# Editing a minibinder against the molybdopterin synthase sulfur carrier subunit

The target is the molybdopterin synthase sulfur carrier subunit from a Rhodospirillaceae bacterium.

Target sequence: MIKPKVRVVLANSLSRQYTGGKTDFEIEATRVRDILKALQGMFPGIREHLEEETAVSIDGMIYDDAYLQEVTASAEVFFIPKLDAG

Starting binder sequence: NAVAAYKRRLREEKGIEILEFRPERSPDMVTYIVRARTPDGEEFTNGVPLPPPPNSEPAQARQAIKALSLAAQVILIRAERLRERRAAAAQ

A model of the two together, with the target as the first chain:
Amino acid sequence: MIKPKVRVVLANSLSRQYTGGKTDFEIEATRVRDILKALQGMFPGIREHLEEETAVSIDGMIYDDAYLQEVTASAEVFFIPKLDAG
Amino acid sequence: NAVAAYKRRLREEKGIEILEFRPERSPDMVTYIVRARTPDGEEFTNGVPLPPPPNSEPAQARQAIKALSLAAQVILIRAERLRERRAAAAQ
């Protein structure tokens, strides 16, 4: 089965730290773990930060621990900091 | 109380007005339903499923604030992206 493409958006703090400012990605995935693997391949070091310090929004549902969550075709997936430090 | 104070901070500091905040409880999970309006007048609804907090007022308040904080971050991103799409379309 061909994996659907999902739109992935990183919060600005993540993009500044890891991707050189790029916030939007289109990634073939059926689960959040697929997104993590793809991003790690592009930006070494990002996976551990995403797994430990971010929450994930999938079409309006925001998961504090999203590793195994499924994503659907054309889903919009946001990675945001877990803690609102201020 | 702390939750009310946090909602006030969201309005004053971020321009986010919380229109509805409701916990939906089950044995394994509390899903917080957050409906809010952004400064540009758009409304968004988000769900935040979290493990049930301990049965104490401080723990319940802390988790409610966590849910509001996460929802607000997503709402601000969605509002900014919508604003950018509208500005591009106006060209």

All structures and effects described here come from computational prediction, not from measurement.

## Helix 2 and the neighbouring strand

Q: What does E84R, near the end of the binder's helix 2, do?

A: It is expected to enhance affinity, and the mutant becomes the parent sequence. Neither Glu84 nor Arg84 holds a steady contact with the target here, so direct contacts do not explain the gain. A longer-range effect of reversing the charge is possible.

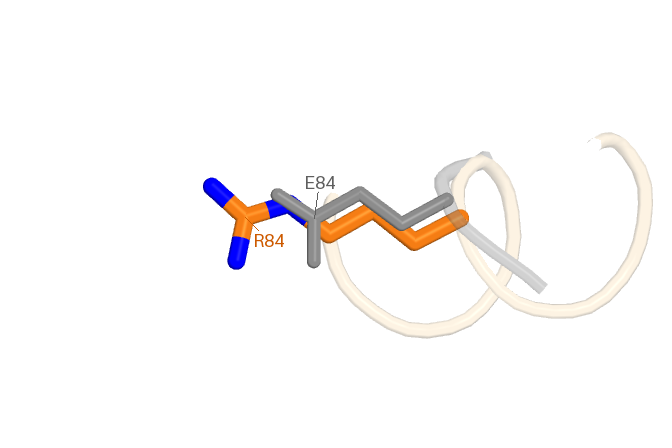
E84R, with no target residue near enough to draw; close-ups show the old side chain in gray, the new one in orange and target residues in blue. Here and below, any dashes link polar atoms that lie close in one sampled model; the text follows the consensus of the predictions, so the two can differ.

Q: How does R81N, one turn earlier, fare?

A: Predicted binding is reduced, and Arg81 stays. The arginine forms salt bridges with target Asp24 and Glu76 and rests against target Val9 and Phe78. The short, neutral asparagine keeps only Phe78. Those losses probably outweigh any relief from having a positive charge near target Arg7.

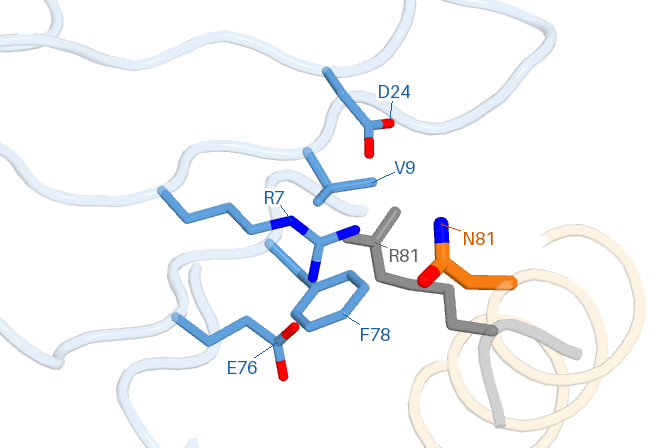
R81N with target Arg7, Val9, Asp24, Glu76 and Phe78.

Q: What follows from R78Q, on the same helix?

A: The modelled interface improves, and Gln78 is carried forward. Both side chains lie against target Phe78, while binder Asn46 goes from hydrogen bonding with the backbone of target Gly60 to simply touching that residue. These contacts offer no clear reason for the gain.

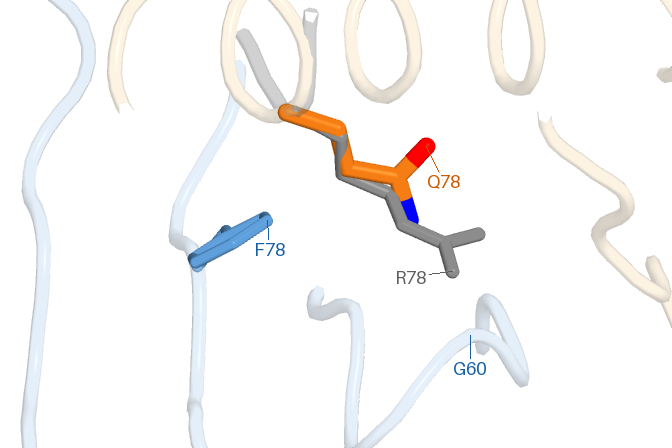
R78Q with target Gly60 and Phe78.

Q: What happens with L50Y/V74L, in strand 3 and helix 2?

A: The pair is expected to reduce affinity and is dropped. Tyr50 adds a hydrogen bond to target Asp64. Leu74 meets the same target residues as valine (Ser57, Ile62, Phe78 and Ile80), but binder Leu70 loses touch with target Ile80. The larger leucine may crowd this patch, although neither edit is tested alone.

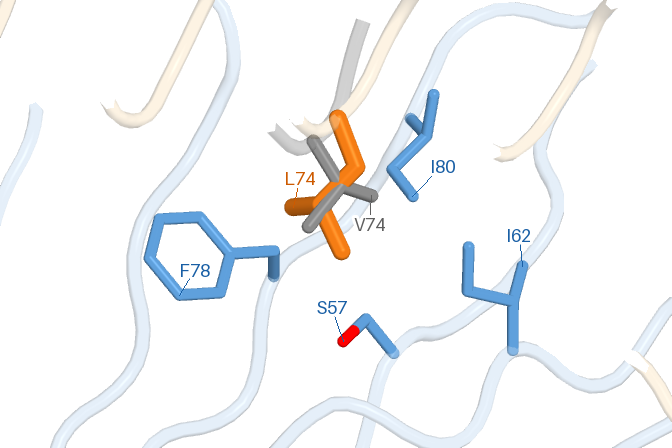
V74L with target Ser57, Ile62, Phe78 and Ile80.

Q: What is the effect of L70K in helix 2?

A: Predicted binding is sharply reduced, so Leu70 remains. Leucine sits against target Ile62 and Ile80. Lysine gives up both for a salt bridge with target Asp64, which in turn loses its contact with binder Leu50. A charge pair is apparently a poor substitute for covering these hydrophobic side chains.

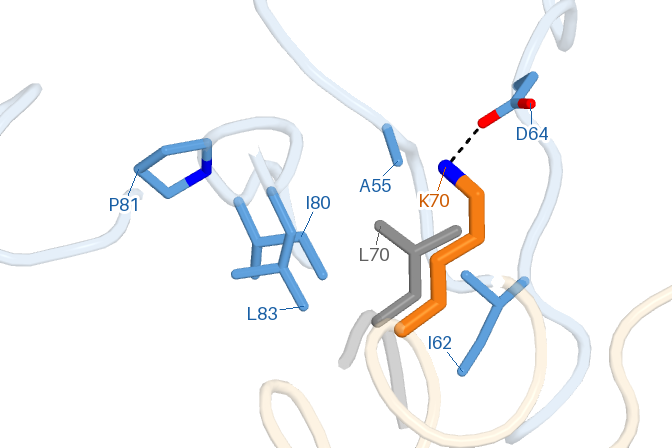
L70K with nearby target residues, including Ile62, Asp64 and Ile80.

## The strand pairing and the binder's helices

Q: How does E12R/P49V, in helix 1 and strand 3, compare with the parent sequence?

A: Predicted binding is improved, and both edits are kept. Position 12 makes no lasting target contact. Pro49 touches target Met61 and Tyr63, whereas Val49 keeps Tyr63 and adds a backbone hydrogen bond with target Ile62. Valine has the backbone NH that proline lacks, so extended strand pairing is a plausible cause, though this mutant does not isolate it.

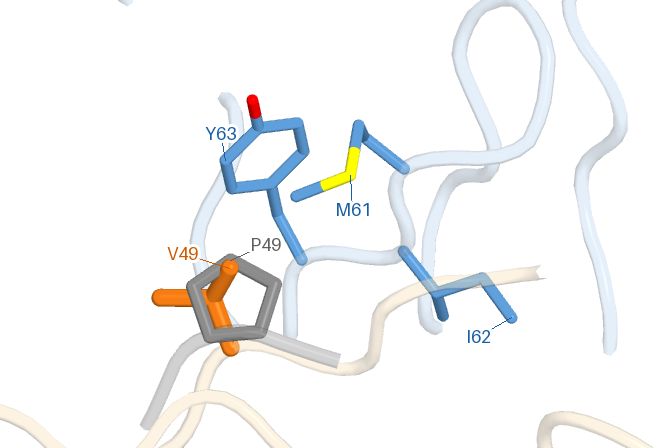
P49V with target Met61, Ile62 and Tyr63.

Q: What does R11A in helix 1 do?

A: Predicted binding is essentially unchanged, and the parent sequence stands. Neither arginine nor alanine engages the target from here, which fits the lack of effect.

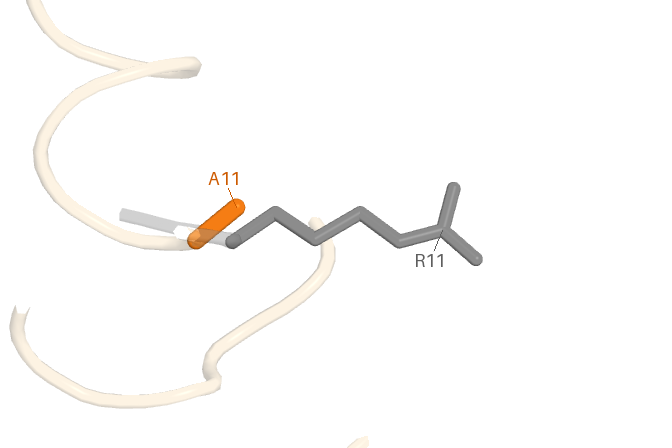
R11A, with no target residue close enough to show.

Q: What comes of Q73E/R81G, both in helix 2?

A: The modelled interface deteriorates, and the edits are discarded. Glu73 still touches target Ile80 but loses the hydrogen bond to the backbone of target Pro81, as expected when an amide donor becomes a carboxylate. Gly81 gives up the arginine's salt bridges and packing, and glycine also tends to destabilize helices. The result agrees with R81N, but either edit could contribute.

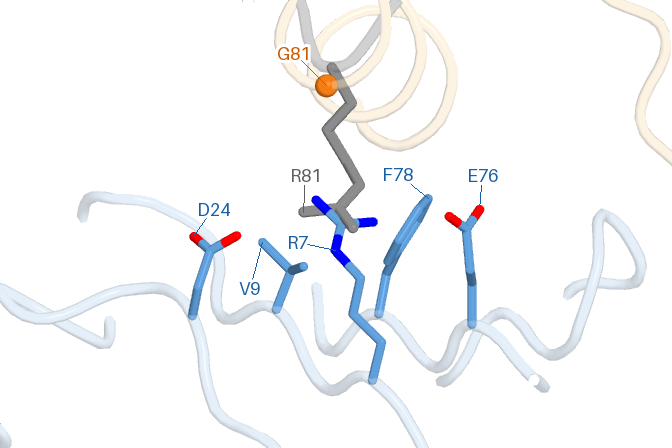
R81G with target Arg7, Val9, Asp24, Glu76 and Phe78.

Q: How does A4L/E42D, in helix 1 and strand 3, turn out?

A: Expected affinity stays about level, and the mutant is not adopted. Neither position has a stable target contact before or after.

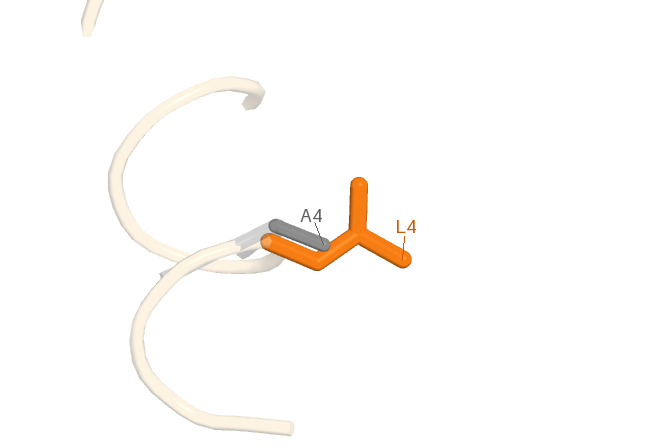
A4L, with no target residue within drawing range.

Q: What about R9M/G47F/Q78L, spanning helix 1, strand 3 and helix 2?

A: Predicted binding is reduced, so none is kept. Phe47 retains glycine's backbone hydrogen bonds with target Gly60 and Ile62 and adds contact with target Met61, while binder Asn46 loses target Gly60. Leu78 touches target Phe78 as glutamine does, and position 9 stays unengaged. The contacts do not reveal which edit is responsible.

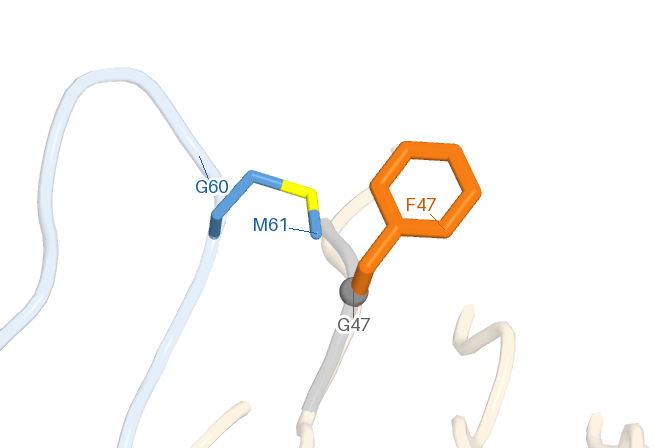
G47F with target Gly60 and Met61.

Q: What results from K7I/K66R/I77L, across the two helices?

A: The modelled interface is about as good as before, and the parent sequence is retained. Arg66 preserves lysine's salt bridge with target Asp64, and Leu77 preserves isoleucine's contact with target Phe78. Both swaps conserve the chemistry, and position 7 has no steady partner on the target.

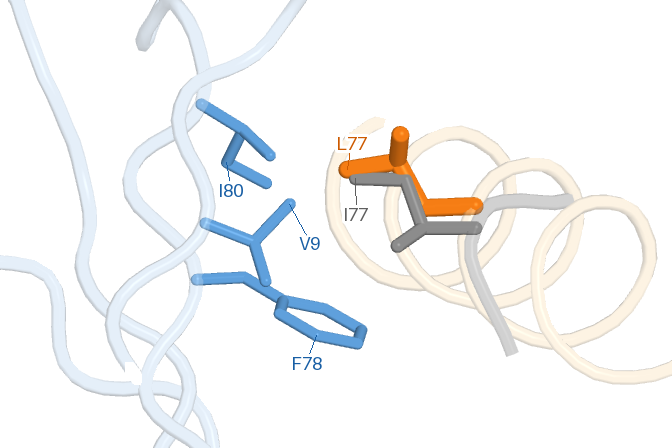
I77L with target Val9, Phe78 and Ile80.

## Around target Gly60, Phe78 and Ile80

Q: How does L50H/Q73W/R84Y, in strand 3 and helix 2, fare?

A: It is expected to reduce affinity and is set aside. His50 touches target Asp64 as leucine does. Trp73 spreads over target Ala11, Ile80 and Pro81 but forfeits the hydrogen bond to the Pro81 backbone. Tyr84 loses arginine's glancing contact with target Asp24. The lost bond and the lost charge are both plausible causes.

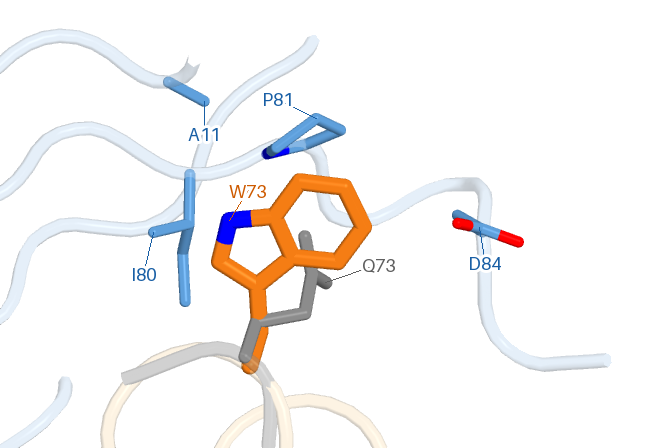
Q73W with target Ala11, Ile80, Pro81 and Asp84.

Q: What is the effect of N46F in strand 3?

A: The modelled interface deteriorates greatly, and Asn46 stays. Phenylalanine keeps the contact with target Gly60 and adds target Ile62. Elsewhere, binder Val74 loses target Phe78 and binder Ile77 reaches target Ala11. This suggests that the bulky ring shifts how helix 2 sits on the target.

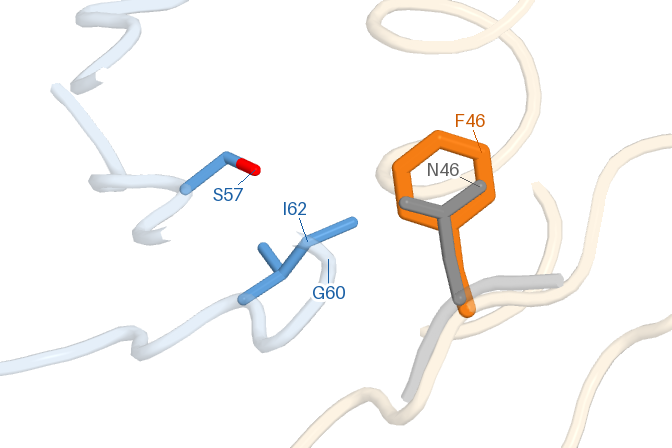
N46F with target Ser57, Gly60 and Ile62.

Q: What happens with Q78Y in helix 2?

A: Predicted binding is reduced, so Gln78 is retained. Tyrosine still touches target Phe78 and adds a hydrogen bond to the backbone of target Gly60. However, binder Arg81 loses target Phe78, and binder Arg85 approaches the like charge of target Arg7. Disturbing these neighbours may cost more than the new bond supplies.

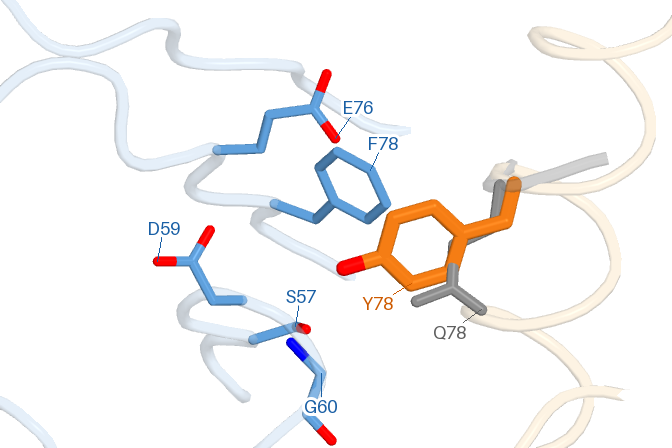
Q78Y with nearby target residues, including Gly60, Glu76 and Phe78.

## The interface rim and strand 3

Q: What does R9K/D28T/N55P, in helix 1 and the loops, do?

A: Little changes in predicted binding, and the edits are not carried forward. None of these positions contacts the target consistently with either its old or its new side chain.

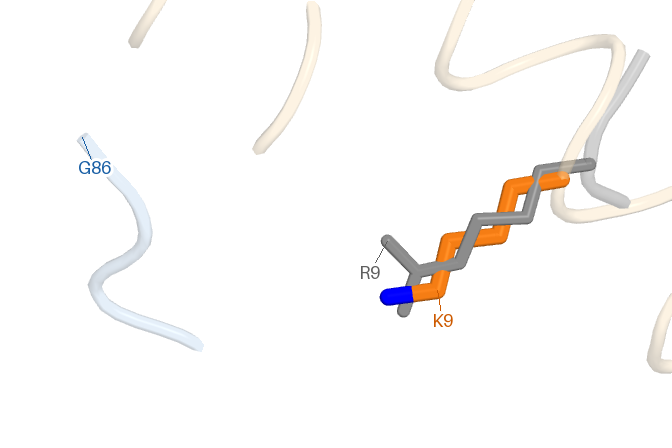
R9K with target Gly86.

Q: How does A4L/G47W/K66T, in helix 1, strand 3 and helix 2, turn out?

A: The combination is expected to enhance affinity and becomes the parent sequence. Trp47 keeps the backbone hydrogen bonds with target Gly60 and Ile62 and adds packing against target Met61. Thr66 gives up the salt bridge with target Asp64, and Leu4 makes no steady contact. The added packing may help, but Phe47 makes the same contacts in an earlier mutant with reduced predicted binding, so the credit belongs to the set.

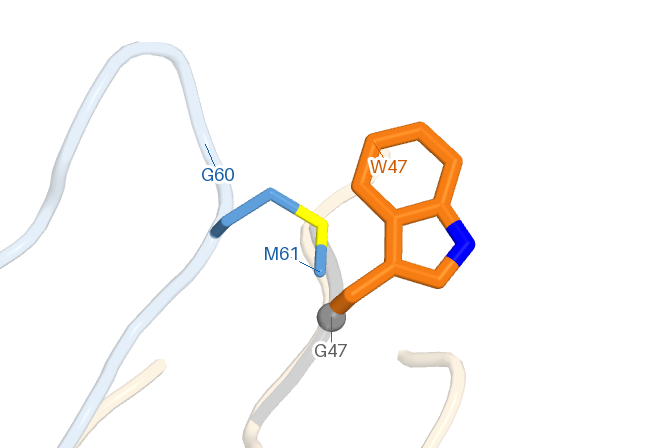
G47W with target Gly60 and Met61.

Q: What follows from S69D in helix 2?

A: Predicted binding is about the same, and Ser69 stays. Serine only grazes target Asp84, while aspartate rests against target Leu83. Contact with this tail of the target seems to matter little here.

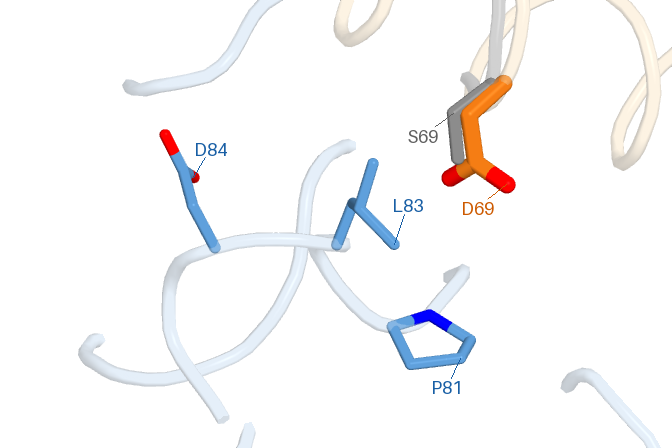
S69D with target Pro81, Leu83 and Asp84.

Q: And Y6R, in helix 1?

A: The modelled interface holds roughly steady, and the edit is not kept. Tyr6 hydrogen bonds to target Asp84 in the starting design but only brushes it in the parent sequence. Arg6 finds no regular partner, and there is apparently little to lose.

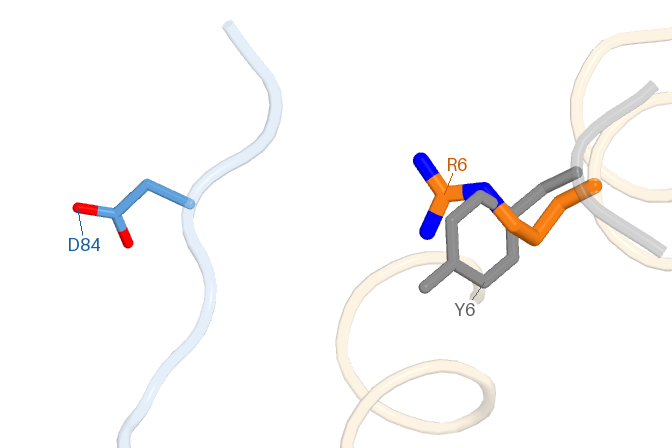
Y6R with target Asp84.

Q: What comes of R9K/F44Y/V49P, in helix 1 and strand 3?

A: Predicted binding is reduced, and the parent sequence stands. Positions 9 and 44 have no steady target contacts. Pro49 regains target Met61 but removes the backbone hydrogen bond with target Ile62. This mirrors E12R/P49V and supports a role for that bond, although both mutants include other edits.

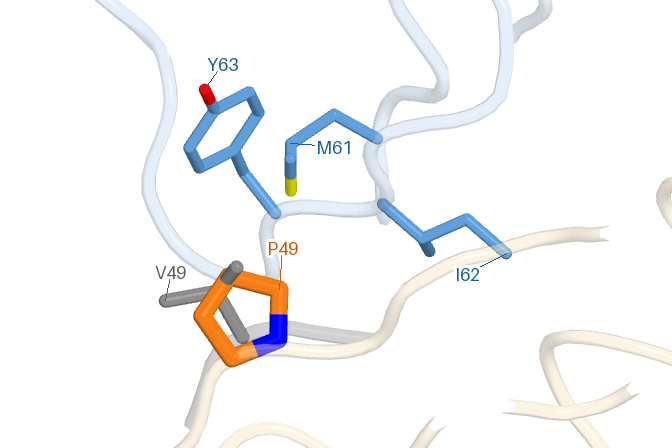
V49P with target Met61, Ile62 and Tyr63.

## What this target wants from a binder

The best design carries A4L/E12R/G47W/P49V/K66T/R78Q/E84R. Its predicted binding is far better than that of the start, and its interface is modelled with confidence.

Final binder sequence: NAVLAYKRRLRREKGIEILEFRPERSPDMVTYIVRARTPDGEEFTNWVVLPPPPNSEPAQARQAITALSLAAQVILIQAERLRRRRAAAAQ

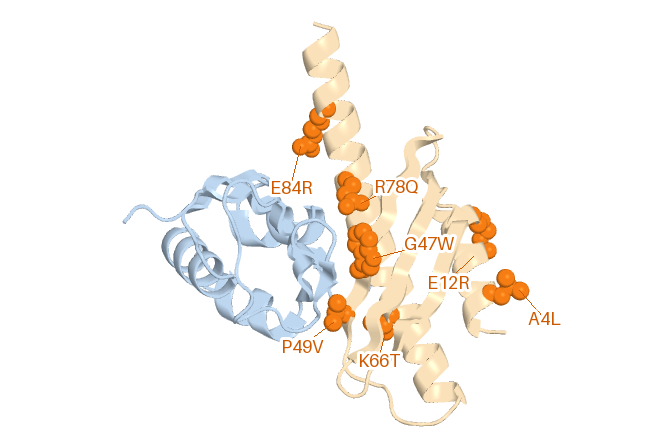
The final complex, with the target in pale blue, the binder in pale orange and side chains that differ from the start as orange spheres.

The predictions favor a binder strand that pairs with the backbone of target Gly60 and Ile62, through binder positions 47 and 49. Position 49 appears to need a backbone NH, so valine is preferred to proline. Position 47 accommodates tryptophan against target Met61.

They also favor aliphatic side chains at binder positions 70, 74 and 77, covering target Ile62, Phe78 and Ile80. Polar residues border this patch: binder Gln73 bonds to the backbone of target Pro81, and glutamine fares better than arginine or tyrosine at binder position 78. Long, positive side chains suit target Asp24 and Glu76. Binder Arg81 pairs with both, and in the final model binder Arg84 also forms a salt bridge with Asp24.

The predictions argue most strongly against lysine at binder position 70 and phenylalanine at 46, and also against shortening Arg81. The salt bridge from position 66 appears dispensable, and the tested helix 1 edits show no clear effect of their own. A new contact, in these models, is worth judging alongside the contacts it displaces.